Client: The target is a bacterial AraC-type arabinose-binding/dimerisation domain-containing protein: MIKAYKLYTDATGNSKVVKGYVPDRQHLPAHQLEFKETPSPAAYDWHPAPCLQYVLTLSGQLEFTTSAAQVFLLKPGDVLLAADLTGAGHKWRLLDDTPWRRAYIRLHSLEDAGFIEDQEQDPL

The starting nanobody is: QVQLVESGGGLVQAGGSLRLSCAASGFTFEVWRMEWYRQAPGKEREGLWGTDPEGHGTRYADSVKGRFTISRDNAKNTVYLQMNSLKPEDTAVYYCNVLEYLRENIFQAYWGQGTQVTVSA

The two are predicted to dock like this:
Amino acid sequence: MIKAYKLYTDATGNSKVVKGYVPDRQHLPAHQLEFKETPSPAAYDWHPAPCLQYVLTLSGQLEFTTSAAQVFLLKPGDVLLAADLTGAGHKWRLLDDTPWRRAYIRLHSLEDAGFIEDQEQDPL
Amino acid sequence: QVQLVESGGGLVQAGGSLRLSCAASGFTFEVWRMEWYRQAPGKEREGLWGTDPEGHGTRYADSVKGRFTISRDNAKNTVYLQMNSLKPEDTAVYYCNVLEYLRENIFQAYWGQGTQVTVSA
């Protein structure tokens, strides 16, 4: 099991985050890969995800805030499914002196993501 | 309902001291992390200090090192920011927040209304 987070837009138009996982040894169809680096210090104000994508963090520690005021950290090795495609979305800031280095993997559809939400908690 | 009320702001001369208070209500247990922030006109909100449920403090801002100190009183659900050796650049609206635990690594933030601190030269 590979731990992952998913950003999504709820029925009221607010971005929220849920915890889940991606199954081991599963082939997932994908469209495009982009590597990106953002030097410290850095922050980016409110925005929705620009497209449906996985974000794989290779370096840097970030604080993410959703428009529903949920807060979580992304650290090296964390997997994020960005699916909050509408609304105010989220914002982030880089917490340390290490650049945020990551890979973006664009998906064709949410069904292709293979993300499984944790069963032990309901988002409220 | 979660409510946060900051108090203790005001006008003070440079070199002076203030103690800010943040009274929290709507919680029934000690699972929250409390933080102090400030926002000067035209600037982004800056994190200053945080404290965990056990009372351990973490300072986020180098600019307040040795001058500002966080403390908490769990019996009163109140967090304090002791501000010493105040400078004109400390002029800002000061906010507290609480981060309610939802699940591992995910928190819900609640913010107070803020209290104005003005430091005259």

Consultant: All structures and effects here are computed predictions, and none is confirmed by experiment.

Client: Numbering each chain sequentially, what does E104->H + A109->M do in the binder's CDR3?

Consultant: E104 forms a salt bridge with target K19, while A109 rests against target A69 and pairs with its backbone. The mutant ranks much lower, with no reliable placement on the target. Losing the charge pair may be responsible, or methionine may be too bulky.

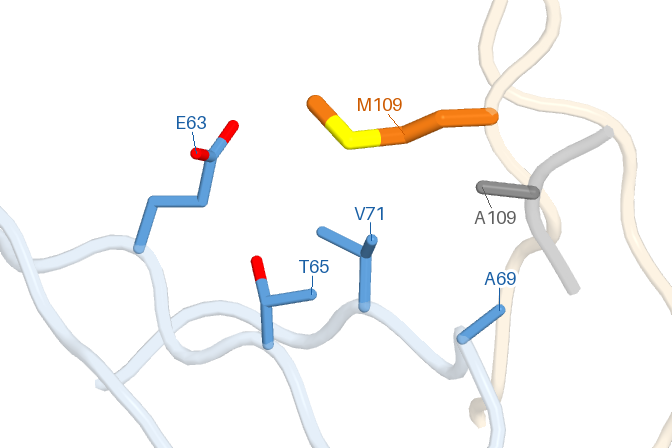
A109->M near target E63, T65, A69 and V71, with the old side chain gray, the new one orange and target residues blue. Throughout, dashed lines are the polar contacts of just the one model drawn; the text goes by what most predictions agree on, which may be fewer bonds.

Client: What about L99->R + I106->R + F107->W?

Consultant: In CDR3, L99 grazes target V71, I106 lies against target Y5, V17 and V18, and F107 makes a backbone hydrogen bond with V71. Predicted binding is far weaker, and the binding mode is uncertain. A charge in I106's largely nonpolar patch is a plausible cause, though all three mutations could contribute.

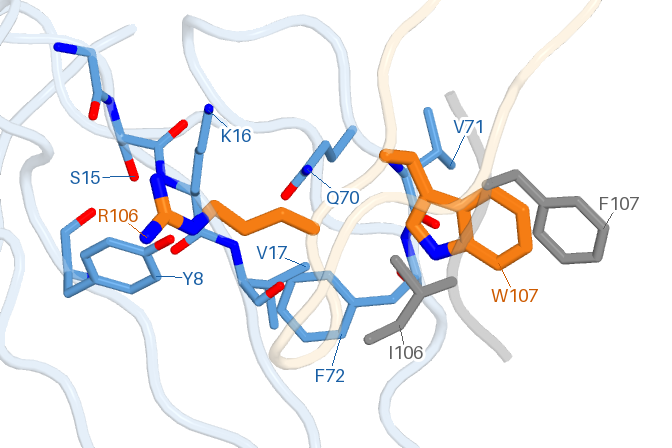
I106->R + F107->W overlaid on the earlier pose, near target V17, V71 and F72.

Client: And N105->F + I106->M?

Consultant: N105 touches target Y5 and L73, hydrogen bonding to Y5 and the L73 backbone, and I106 covers the adjacent patch. Predicted affinity decreases sharply, and no dependable pose emerges. Phenylalanine cannot supply asparagine's side-chain hydrogen bonds, and methionine may fit differently from branched isoleucine.

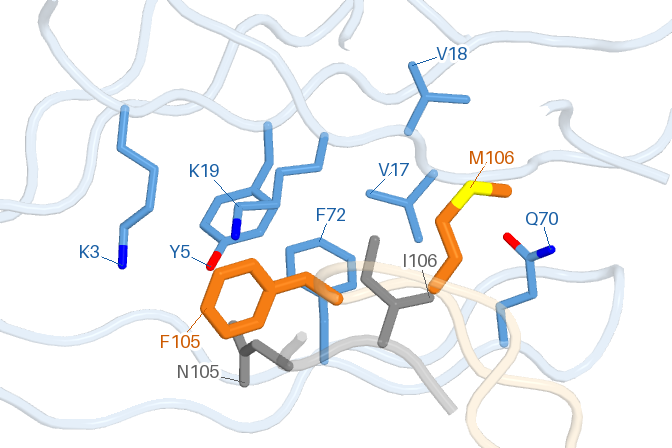
N105->F + I106->M overlaid on the earlier pose, near target Y5, V17 and V18.

Client: How does G50->S + Y101->T fare?

Consultant: Neither G50 in CDR2 nor Y101 in CDR3 consistently touches the target. The predicted effect is positive, and this mutant becomes the current lead. The new residues make no lasting contact either, and N105 stops nestling against target Y5 while keeping its hydrogen bond. The contacts don't explain the gain.

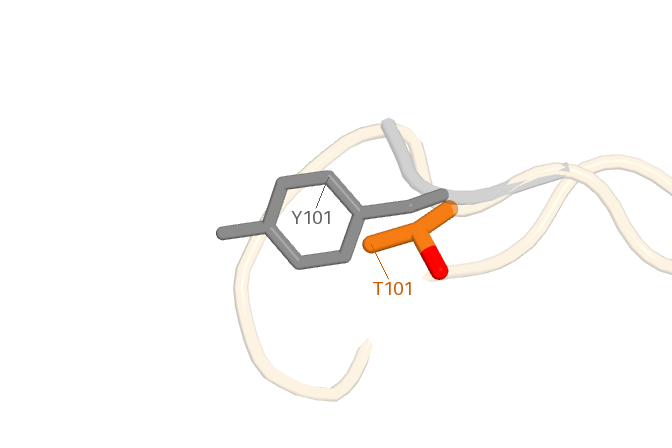
Y101->T, with no target residue close enough to draw.

Client: What happens with N105->E + I106->F?

Consultant: In the current lead, N105 hydrogen bonds to target Y5 and L73, and I106 touches target Y5, V17, V18 and K19. This mutant ranks far lower and cannot be placed with confidence. Glutamate lacks asparagine's hydrogen bond donor, and an aromatic ring may crowd the isoleucine's site.

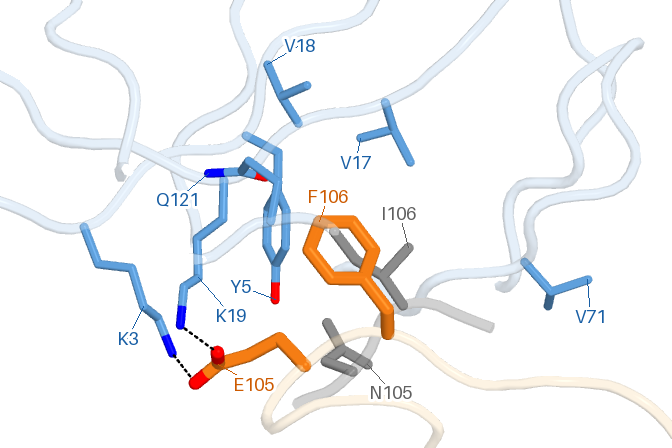
N105->E + I106->F near target Y5, V17, V18 and K19.

Client: And L102->Y + I106->L + A109->R?

Consultant: L102 in CDR3 leans on target Q70, I106 fills its patch, and A109 sits against target A69. The predicted effect is strongly negative, leaving the pose unresolved. Leucine at 106 is a conservative swap, but it arrives with two larger side chains, so the cause is unclear.

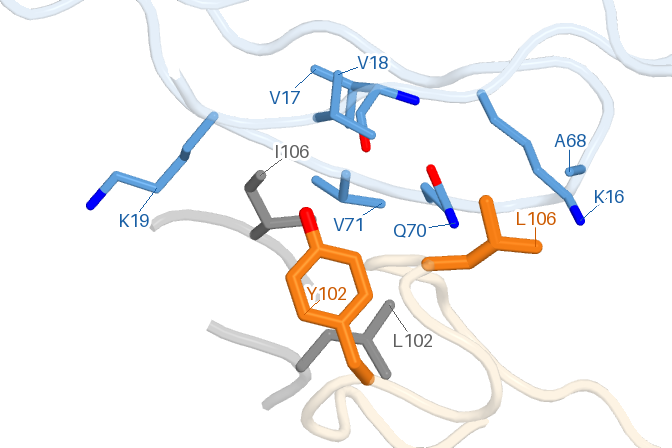
L102->Y + I106->L overlaid on the earlier pose, near target V17, V18 and Q70.

Client: What does L102->G do alone?

Consultant: It removes the side chain that meets target Q70. Predicted affinity is much lower, with no trustworthy pose. Glycine offers no packing surface and is very flexible, so it may loosen CDR3.

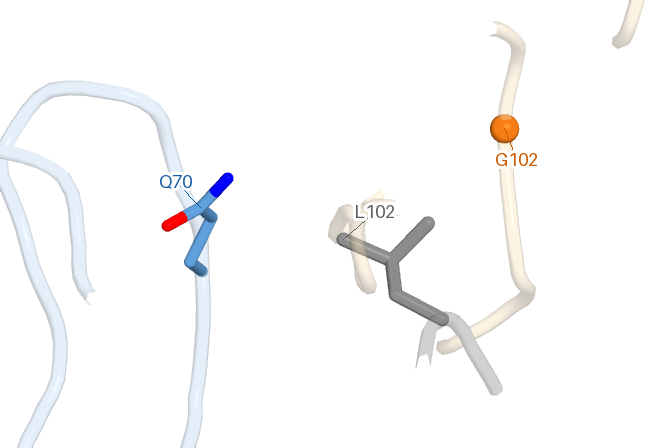
L102->G overlaid on the earlier pose, beside target Q70.

Client: And E104->L?

Consultant: E104 holds target K19 through a salt bridge and a backbone hydrogen bond. Predicted binding is much weaker, and the binder finds no clear position. Leucine cannot pair with lysine's charge, which suggests that the acid matters here.

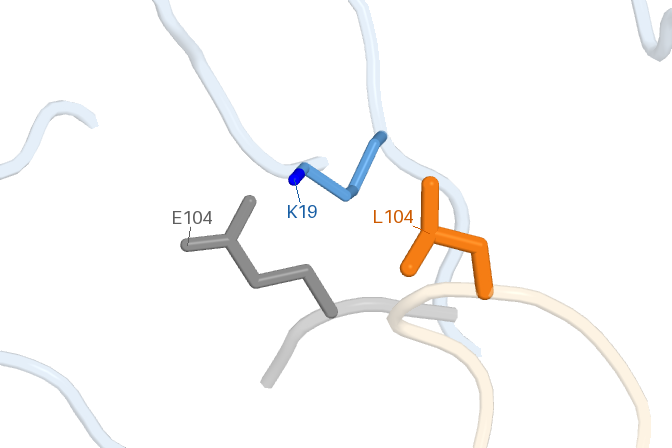
E104->L overlaid on the earlier pose, beside target K19.

Client: How about L102->S + E104->D?

Consultant: These residues contact target Q70 and K19, respectively. The mutant ranks far below the current lead, and its placement is unreliable. Aspartate keeps the charge with less reach, while serine gives up leucine's bulk, and either could be costly.

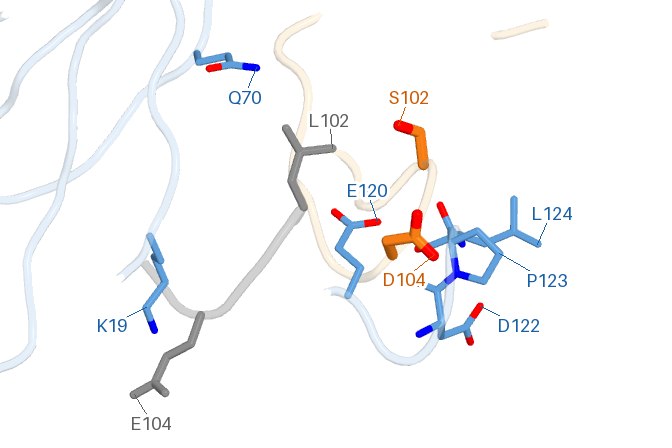
L102->S + E104->D overlaid on the earlier pose, near target K19 and Q70.

Client: What comes of P53->K?

Consultant: P53, in CDR2, has no persistent target contact. Predicted affinity increases greatly, making this the current lead. K53 doesn't engage the target either, but binder R33 in CDR1 gains a salt bridge with target E63, while also nearing the like-charged target R93. L102 loses its contact with target Q70, and I106 with target Y5. Replacing the rigid proline may let the loops settle differently. It also hints that L102 matters more for loop shape than for touching Q70.

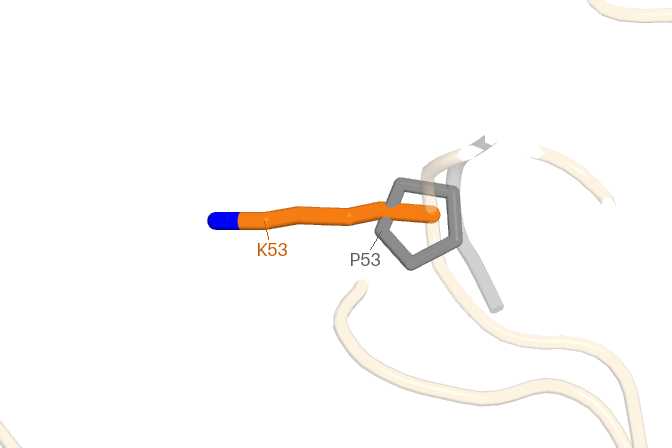
P53->K with the old binder overlaid on the new pose and no target residue close enough to draw.

Client: And R103->E + Q108->W?

Consultant: In CDR3, R103 lies against target K19 and Q121 and forms salt bridges with target D118 and E120. Q108 hydrogen bonds to the backbone of target A68 and A69. The predicted effect is large and negative. E103 only touches K19, and W108 rests on target A69 and Q70 without those hydrogen bonds. Binder Y60 gains packing and a hydrogen bond with target R93, which apparently cannot offset the lost polar contacts.

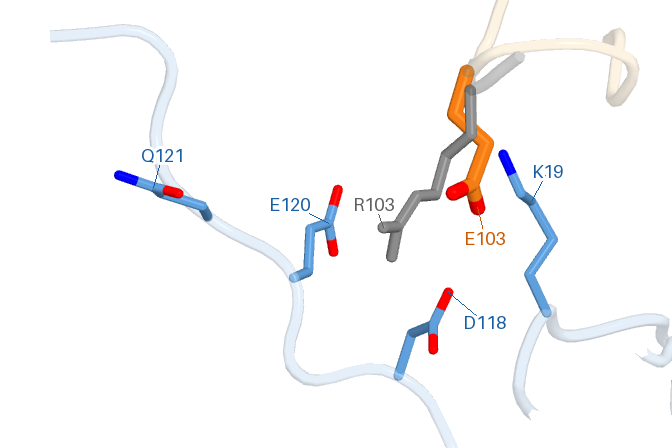
R103->E near target K19, D118, E120 and Q121.

Client: What about E30->D + T51->I + D52->E?

Consultant: E30 in CDR1 and T51 and D52 in CDR2 all lack stable target contacts. The mutant ranks higher and takes over as the current lead. The replacements also stay off the target, so the gain may be indirect, and no single mutation can be credited.

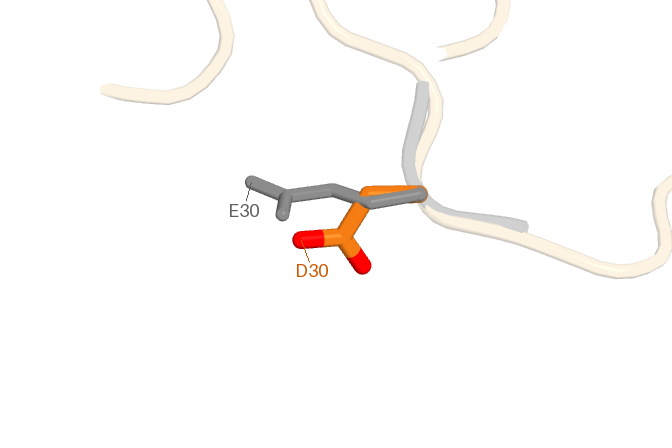
E30->D, with no target residue close enough to draw.

Client: How does N105->M do?

Consultant: N105 still hydrogen bonds to target Y5 and the backbone of L73, which it also touches. Predicted affinity falls steeply, and no convincing pose remains. Methionine offers packing but no equivalent hydrogen bonds, so the amide is probably what this site needs.

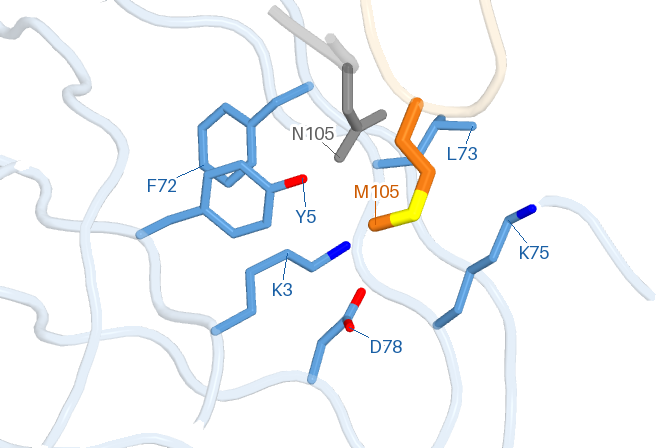
N105->M near target Y5, F72 and L73.

Client: And E104->D + N105->D?

Consultant: E104 grips target K19, and N105 links target Y5 and L73. Predicted binding is far weaker. D104 only brushes K19. D105 forms salt bridges with target K3 and K19, touches K19 and Y5, and hydrogen bonds to Y5, but loses L73. Aspartate cannot donate a hydrogen bond to that backbone, and the new charge pairs seem a poor exchange.

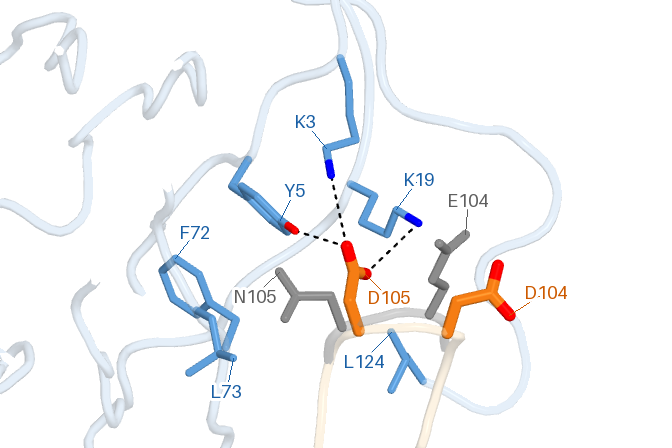
E104->D + N105->D near target K3, Y5, K19 and L73.

Client: What does R103->H + E104->D give?

Consultant: In the current lead, R103 simply rests against target E120, and E104 is bonded to target K19. The mutant ranks lower. H103 just skims target D122, while D104 keeps the K19 salt bridge but loses the backbone hydrogen bond. Shorter side chains may fit less well at either position.

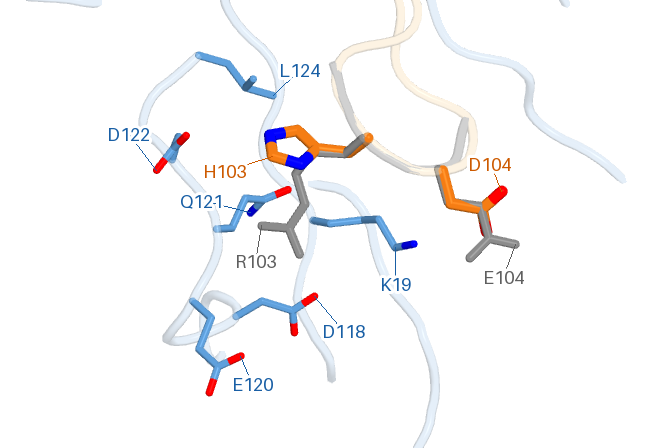
R103->H + E104->D near target K19, E120 and D122.

Client: Which design is best overall?

Consultant: The current lead, with E30->D + G50->S + T51->I + D52->E + P53->K + Y101->T. It ranks far higher than the start and has a confidently predicted interface: QVQLVESGGGLVQAGGSLRLSCAASGFTFDVWRMEWYRQAPGKEREGLWSIEKEGHGTRYADSVKGRFTISRDNAKNTVYLQMNSLKPEDTAVYYCNVLETLRENIFQAYWGQGTQVTVSA

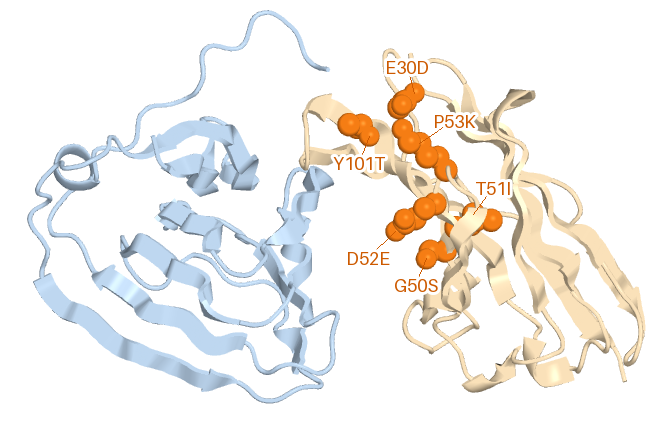
The final complex, with the target pale blue, the binder pale orange and side chains that differ from the start as orange spheres.

Client: So what does this target want from a binder?

Consultant: The predictions favor a CDR3 that pairs with the edge of a target strand. Binder F107 and A109 bond backbone to backbone with target V71 and A69, and Q108's polar side chain reaches the backbone of A68 and A69. They favor glutamate at 104 for target K19, and asparagine's amide at 105 for target Y5 and L73. Branched, nonpolar I106 suits target V17, V18 and K19, and long, positive R103 suits the acidic stretch around target E120, although neither was mutated alone. From CDR1, R33 pairs with target E63 and F29 lies against target P123.

The predictions argue against glycine at 102, removing or shortening the acid at 104, and nonpolar or acidic residues at 105. Every mutant that altered positions 102 to 109 ranks lower. The predicted gains come from residues without steady target contact, most clearly P53->K, so the favored approach is to preserve the contacting stretch and vary the loop positions around it.